Interviewer: A tryptophan, flanked by other aromatic rings and a glutamate and lysine, marks this site on a cupin domain protein annotated as (S)-ureidoglycine aminohydrolase.

The target sequence is: MVKFDKKKPTQEELTKLGVKEWGTWTKEVSEFPWEYDSKETFYVLEGEAEIASEGETISFGPGDLVTCYSGLKCTWNVKKPIKKHYRFGD

The starting nanobody, numbered sequentially along its chain, is: QVQLVESGGGLVQPGGSLRLSCAASGFIVRERRMYWVRQAPGKGPEWLSHMSAGGDVKKYTDSVKGRFTISRDNAKNTLYLQMNSLKPDDTAVYYCVAEEYMDEDKLYWGQGTQVTVSS

How does the binder meet that tryptophan?

Designer: It is the target's Trp25, and the binder's Tyr101 and Met102 in CDR3 both lie against it. All structures and effects here are computed, with each predicted complex judged at its interface, and none is measured. Each variant is compared with the reference, the best design so far.

Interviewer: Take G55N/D103I. Gly55 in CDR2 grazes the target's Ser38, and Asp103 in CDR3 grazes its Trp34. What happens?

Designer: Predicted binding is weaker. Both new side chains stay peripheral. The binder's Arg30 gains a hydrogen bond to the backbone of target Phe88, but its Ser52 and Gly54 lose their hold on the target's Asp37 and Ser38 loop. Either substitution could be responsible.

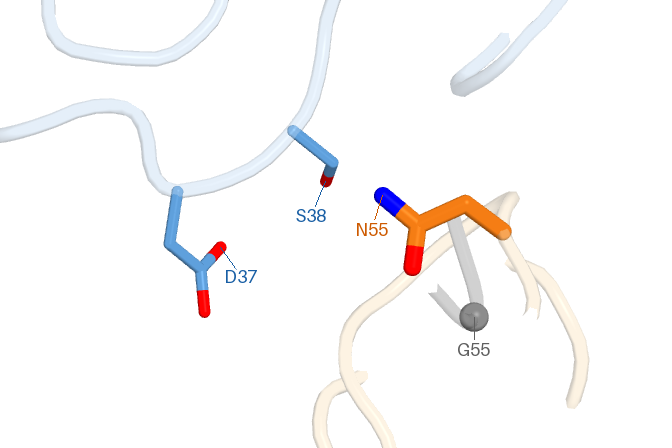
G55N near target Asp37 and Ser38, with the old side chain in gray, the new one in orange and target residues in blue. Dashes in these pictures mark polar contacts in a single prediction; the text counts only contacts that most of the models share.

Interviewer: What about D103N/K106L, where Asp103 brushes target Trp34 and Lys106, also in CDR3, has no steady contact?

Designer: Predicted binding is about the same. Asn103 still only brushes the ring and Leu106 makes no lasting contact, so these charges seem to matter little.

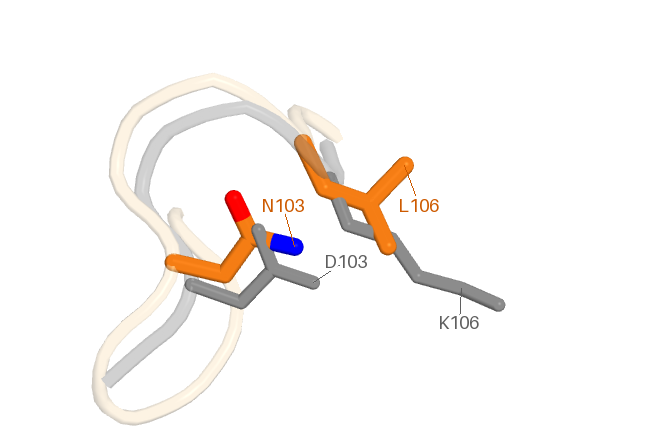
D103N/K106L, with no target residue close enough to draw.

Interviewer: I28T changes a CDR1 residue that stands clear of the target. Does it register?

Designer: The predicted effect is neutral. Thr28 also stands clear, which probably explains why a smaller, more polar side chain is tolerated.

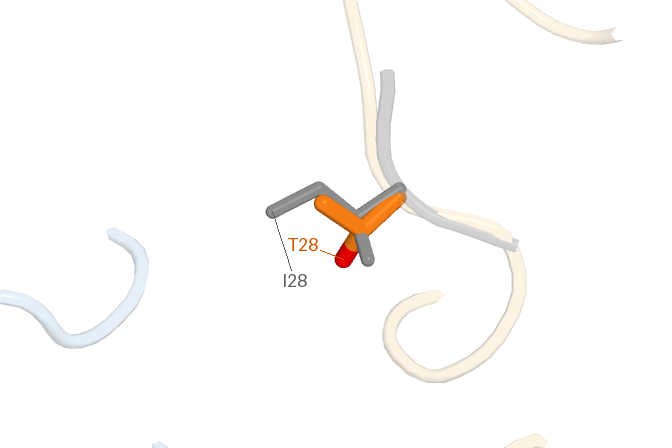
I28T, with no target residue within drawing range.

Interviewer: And R30K? Arg30 in CDR1 only skims the target's Phe88.

Designer: The two are level by the score. Lys30 keeps both the positive charge and the glancing contact, and the starting design remains the reference.

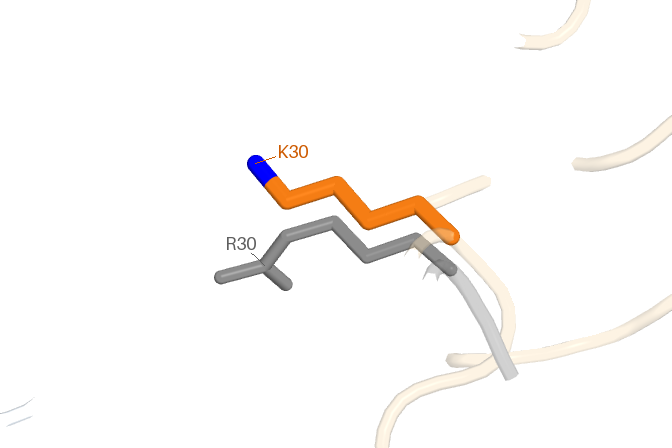
R30K, shown without target residues because none is near enough.

Interviewer: E31N/V57N/E99Q spans all three loops. Glu31 rests on target Tyr86 and hydrogen bonds to it, while Val57 grazes target Asp37 and Glu99 grazes Trp34. How does it fare?

Designer: It is predicted to boost binding and becomes the reference. Asn31 lies against target Tyr86 and Phe88 and bonds to the Phe88 backbone. Asn57 bonds to the backbone of target Asp37, which valine's side chain cannot do, and Gln99 has no steady contact. The binder's Arg30 also reaches the Phe88 backbone, but now sits against target Arg87.

The new hydrogen bonds may explain the gain, though no single substitution can be credited. Ser52 and Gly54 lose their loop contacts here too, so that loss alone does not decide an outcome.

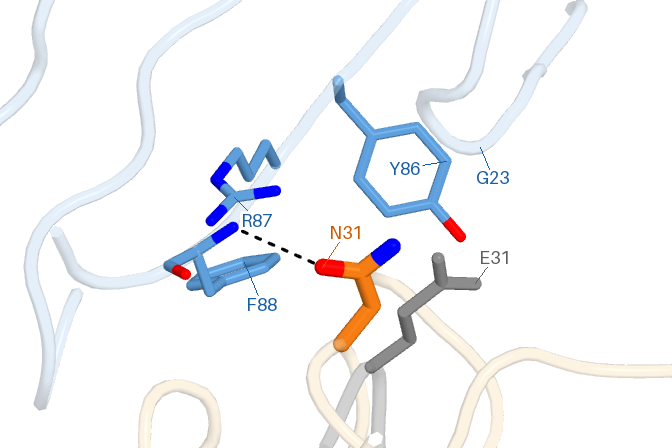
E31N beside target Tyr86, Arg87 and Phe88.

Interviewer: Arg33 in CDR1 forms a salt bridge with the target's Asp37. What does R33W do?

Designer: It is expected to reduce affinity. Trp33 leans on Asp37, but a neutral ring is probably a poor replacement for a positive charge beside a carboxylate.

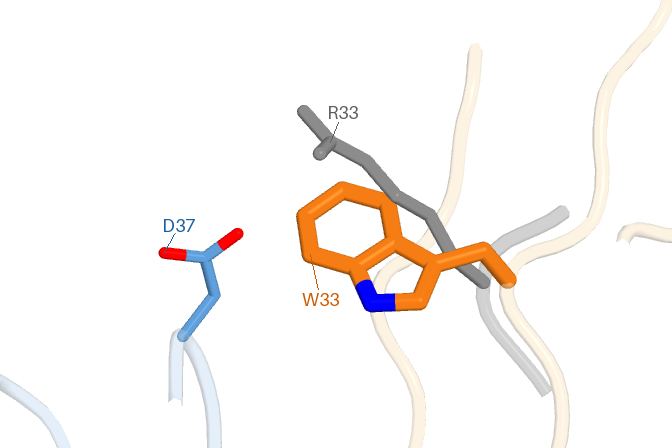
R33W next to target Asp37.

Interviewer: Consider R30K/R33T/Y101S. Arg30 lies against target Arg87 and bonds to the backbone at Phe88 and Asp90, and Arg33 pairs with Asp37. Tyr101 nestles among target Trp25, Glu40, Lys84, Tyr86 and Phe88, hydrogen bonding to Glu40 and Lys84.

Designer: Predicted binding is far weaker, and the complex has no reliable arrangement from which to read contacts. Threonine cannot make the salt bridge and serine cannot fill the space of a tyrosine. Both are plausible causes, but their shares are unknown.

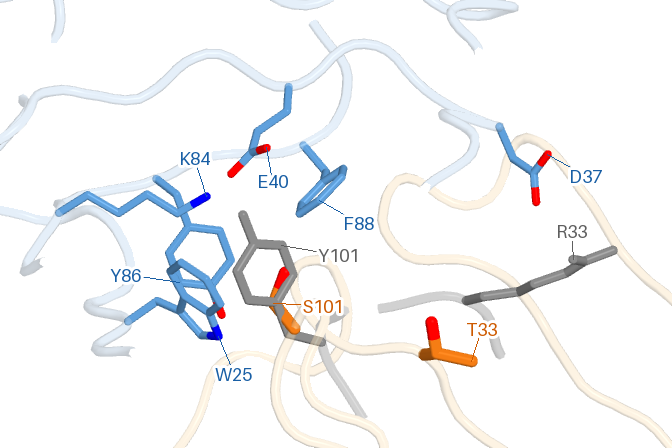
Y101S and R33T with target Trp25, Asp37, Glu40, Lys84, Tyr86 and Phe88.

Interviewer: R32K alters a CDR1 residue that, in this reference, only brushes target Tyr86. What is the result?

Designer: The variant is inferior by the score. Lys32 keeps the charge and the same light touch, so the contacts do not explain the decline.

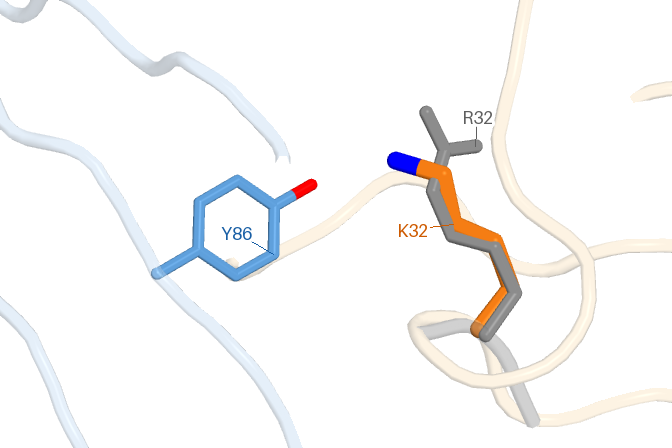
R32K near target Tyr86.

Interviewer: How about Y101M/D103I? Tyr101 fills the pocket between target Trp25 and Phe88, and Asp103 skims Trp34.

Designer: The predicted effect is strongly negative, and the binder's placement becomes uncertain. Methionine is hydrophobic but has neither a flat ring nor a hydroxyl for target Glu40 and Lys84. That may be the problem, although Ile103 could contribute, having appeared in an earlier variant that also ranks lower.

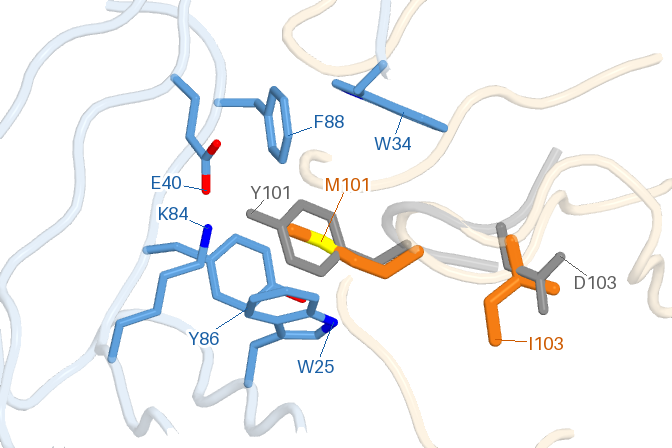
Y101M/D103I among target Trp25, Trp34, Glu40, Lys84, Tyr86 and Phe88.

Interviewer: With R30S, the residue in question is the arginine that bonds to the target backbone at Phe88 and Asp90 while lying against Arg87. Which way does it go?

Designer: Predicted binding is stronger, and Ser30 is carried forward. It only grazes target Phe88, and the binder's Asn31 and Ala53 lose hydrogen bonds to Phe88 and Ser38 respectively. However, binder Arg32 now bonds to target Tyr86, and Ser52 regains Asp37 and Ser38. Removing a positive charge beside Arg87 probably relieves repulsion. Lysine, which made no difference earlier, keeps that charge.

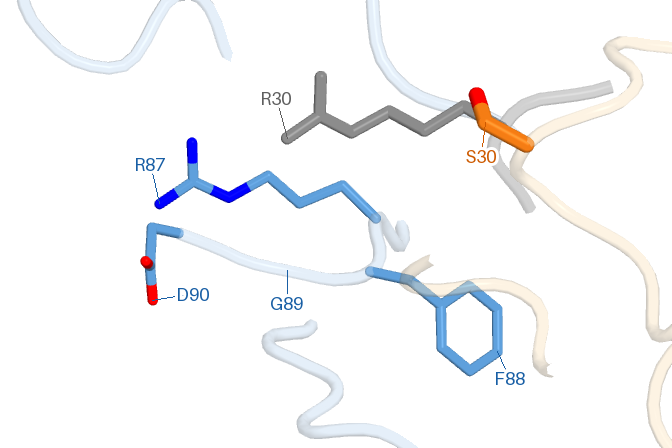
R30S beside target Arg87, Phe88, Gly89 and Asp90.

Interviewer: In N31W/Y101Q/M102I, Asn31 rests on target Tyr86 and Tyr101 occupies its pocket. Met102 lies among target Trp25, Phe32, Trp34 and Trp76. What follows?

Designer: This is predicted to diminish binding sharply, leaving no trustworthy model of the complex. Glutamine lacks the tyrosine ring, and branched isoleucine may fit among the aromatics less well than flexible methionine. With a bulky Trp31 arriving as well, the causes cannot be separated.

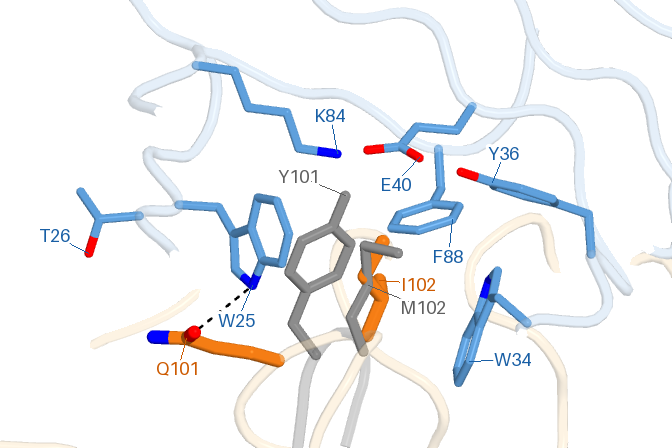
M102I and Y101Q with target Trp25, Trp34, Tyr36, Glu40, Lys84 and Phe88.

Interviewer: R33K returns to the arginine paired with target Asp37. How does lysine compare?

Designer: Expected affinity is essentially unchanged, so the reference keeps arginine. Lys33 preserves the salt bridge, although the binder's Asp56 loses a hydrogen bond to target Ser38. Set beside the tryptophan result, this suggests that charge is what counts at position 33.

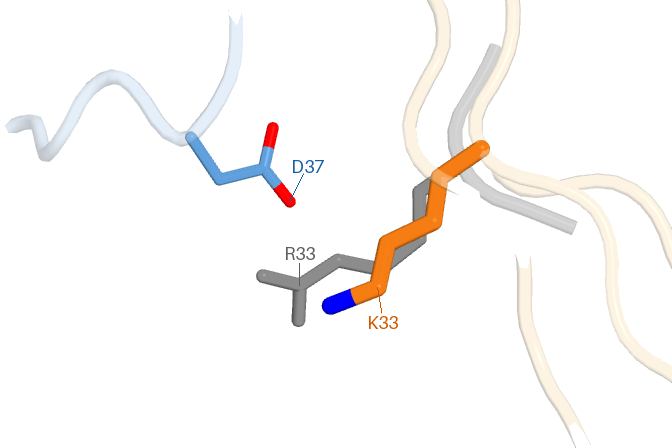
R33K facing target Asp37.

Interviewer: Y101E comes alone, replacing the tyrosine that sits among the target's rings and bonds to Glu40 and Lys84. What is predicted?

Designer: Much weaker binding. Glu101 still meets target Trp25 and Tyr86 and bonds to the latter, but the contacts with Glu40, Lys84 and Phe88 disappear. Binder Arg32 also loses its bond to Tyr86. This variant isolates position 101, and suggests that the pocket needs the ring and hydroxyl together. A negative charge near Glu40 may add to the cost.

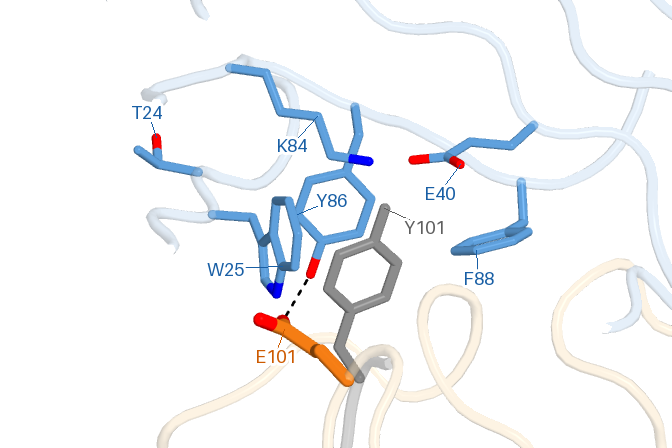
Y101E amid target Trp25, Glu40, Lys84, Tyr86 and Phe88.

Interviewer: And N31D/N57E/Y101E? Asn31 lies on target Tyr86, Asn57 bonds to the backbone of Asp37, and Tyr101 holds the pocket by Trp25.

Designer: It is far inferior by the score, with no dependable binding geometry. Y101E alone already brings a large predicted loss, so little can be concluded about the other two acidic residues, except that they do not rescue it.

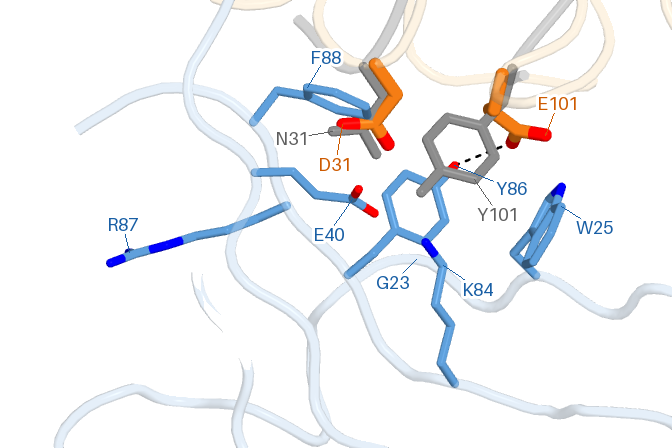
Y101E and N31D with target Trp25, Glu40, Lys84, Tyr86, Arg87 and Phe88.

Interviewer: N31H/L107Y changes the asparagine resting on target Tyr86 and a CDR3 leucine with no steady contact. Where does that lead?

Designer: It is expected to enhance affinity, and both substitutions enter the reference. His31 lies against Tyr86 and hydrogen bonds to it, while binder Arg32 gives up its own bond there. Histidine's polar ring plausibly suits a tyrosine partner. Tyr107 stays off the target, but an indirect contribution cannot be excluded.

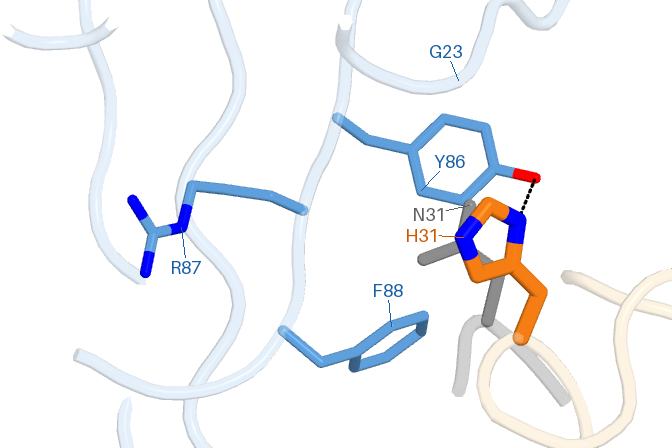
N31H beside target Tyr86, Arg87 and Phe88.

Interviewer: What of S30P/G55Y? Ser30 skims target Phe88, and Gly55 skims Ser38.

Designer: Predicted binding is much weaker. Pro30 remains peripheral, while Tyr55 spreads over target Ser38, Lys39 and Gly89 and bonds to Asp90. The binder's Ala53 gains a backbone bond to Ser38, but Ser52, Gly54 and Asp56 all lose theirs to that residue. Tyrosine may distort the CDR2 turn, or proline may constrain CDR1. Either way, the added contacts do not compensate.

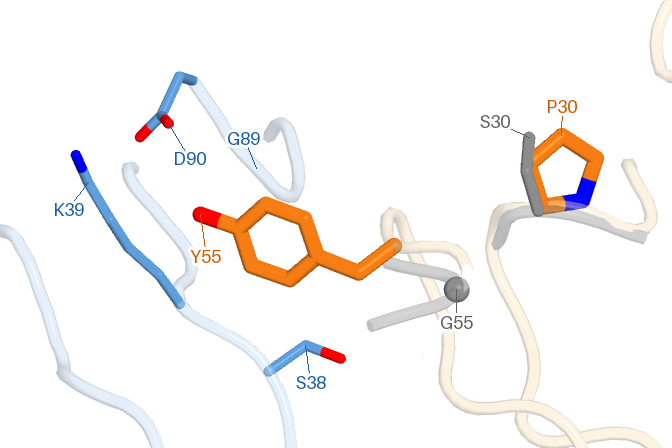
G55Y and S30P with target Ser38, Lys39, Gly89 and Asp90.

Interviewer: R33N/D103F changes the salt bridge partner of target Asp37 and the aspartate at the edge of Trp34. How does it rank?

Designer: The predicted effect is negative. Asn33 and the binder's His50 both touch Asp37 and hydrogen bond to it, while Phe103 only grazes Trp34. Hydrogen bonds probably fall short of the charge pair, in keeping with the other results at position 33, though Phe103 may share the blame.

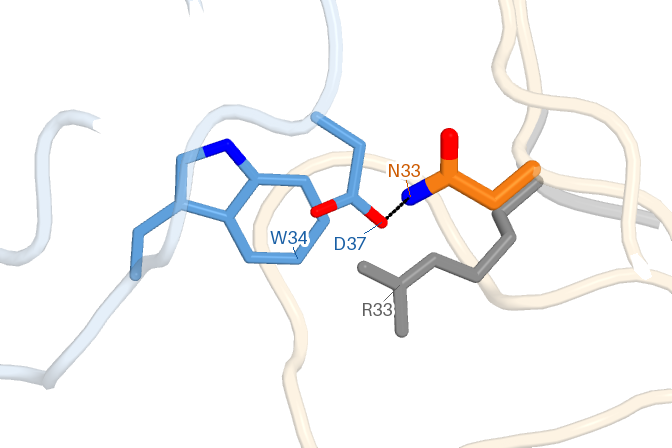
R33N with target Trp34 and Asp37.

Interviewer: In S52T/G54D, Ser52 sits against target Asp37 and bonds to Ser38, and Gly54 bonds to Ser38 through its backbone. What happens to this part of CDR2?

Designer: The pair is predicted to diminish binding. Asp54 keeps the backbone bond and adds side chain contact with Ser38, and binder Ala53 gains a bond there too. But Thr52 and Asp56 no longer bond to Ser38, and Asn57 loses the Asp37 backbone. Larger side chains may disturb this close fit, though neither substitution is tested alone.

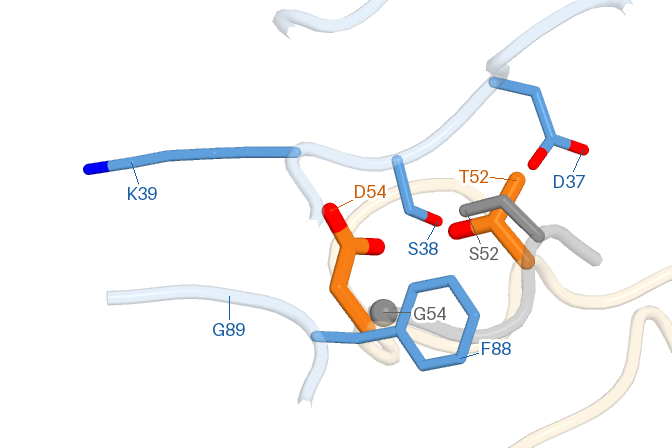
G54D and S52T with target Asp37, Ser38, Lys39, Phe88 and Gly89.

Interviewer: Which design is best overall?

Designer: The one carrying R30S/E31H/V57N/E99Q/L107Y relative to the start. Its predicted binding is far stronger, and its interface is modelled with confidence.

Its sequence is: QVQLVESGGGLVQPGGSLRLSCAASGFIVSHRRMYWVRQAPGKGPEWLSHMSAGGDNKKYTDSVKGRFTISRDNAKNTLYLQMNSLKPDDTAVYYCVAQEYMDEDKYYWGQGTQVTVSS

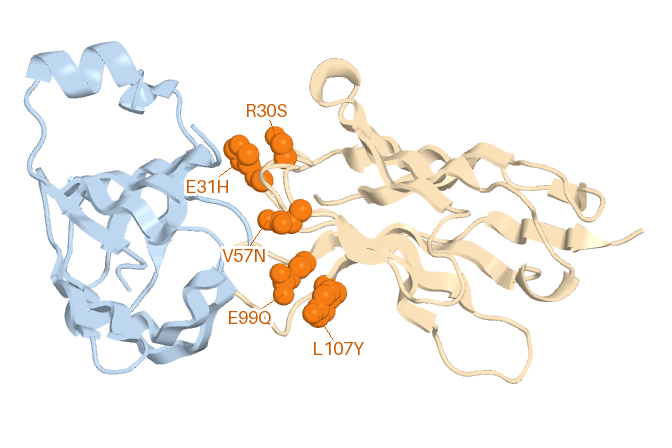
The final complex, with the target in pale blue, the binder in pale orange and side chains that differ from the start as orange spheres.

Interviewer: So what does this target want from a binder?

Designer: The predictions favor tyrosine at binder position 101, with its ring among target Trp25, Tyr86 and Phe88 and its hydroxyl by Glu40 and Lys84. Beside it, Met102 fills the aromatic patch of Trp25, Phe32, Trp34 and Trp76, though it is never varied alone. Position 33 needs a positive charge, arginine or lysine, for target Asp37.

Around that core, they favor histidine at 31 against target Tyr86, arginine over lysine at 32, and a small neutral serine at 30. In CDR2, they favor keeping Ser52, Gly54 and Gly55 small, with Asp56 and Asn57 offering hydrogen bonds to the target's Asp37 and Ser38 loop. They argue against replacing Tyr101, neutralizing position 33, placing a positive charge against target Arg87, or crowding the CDR2 turn.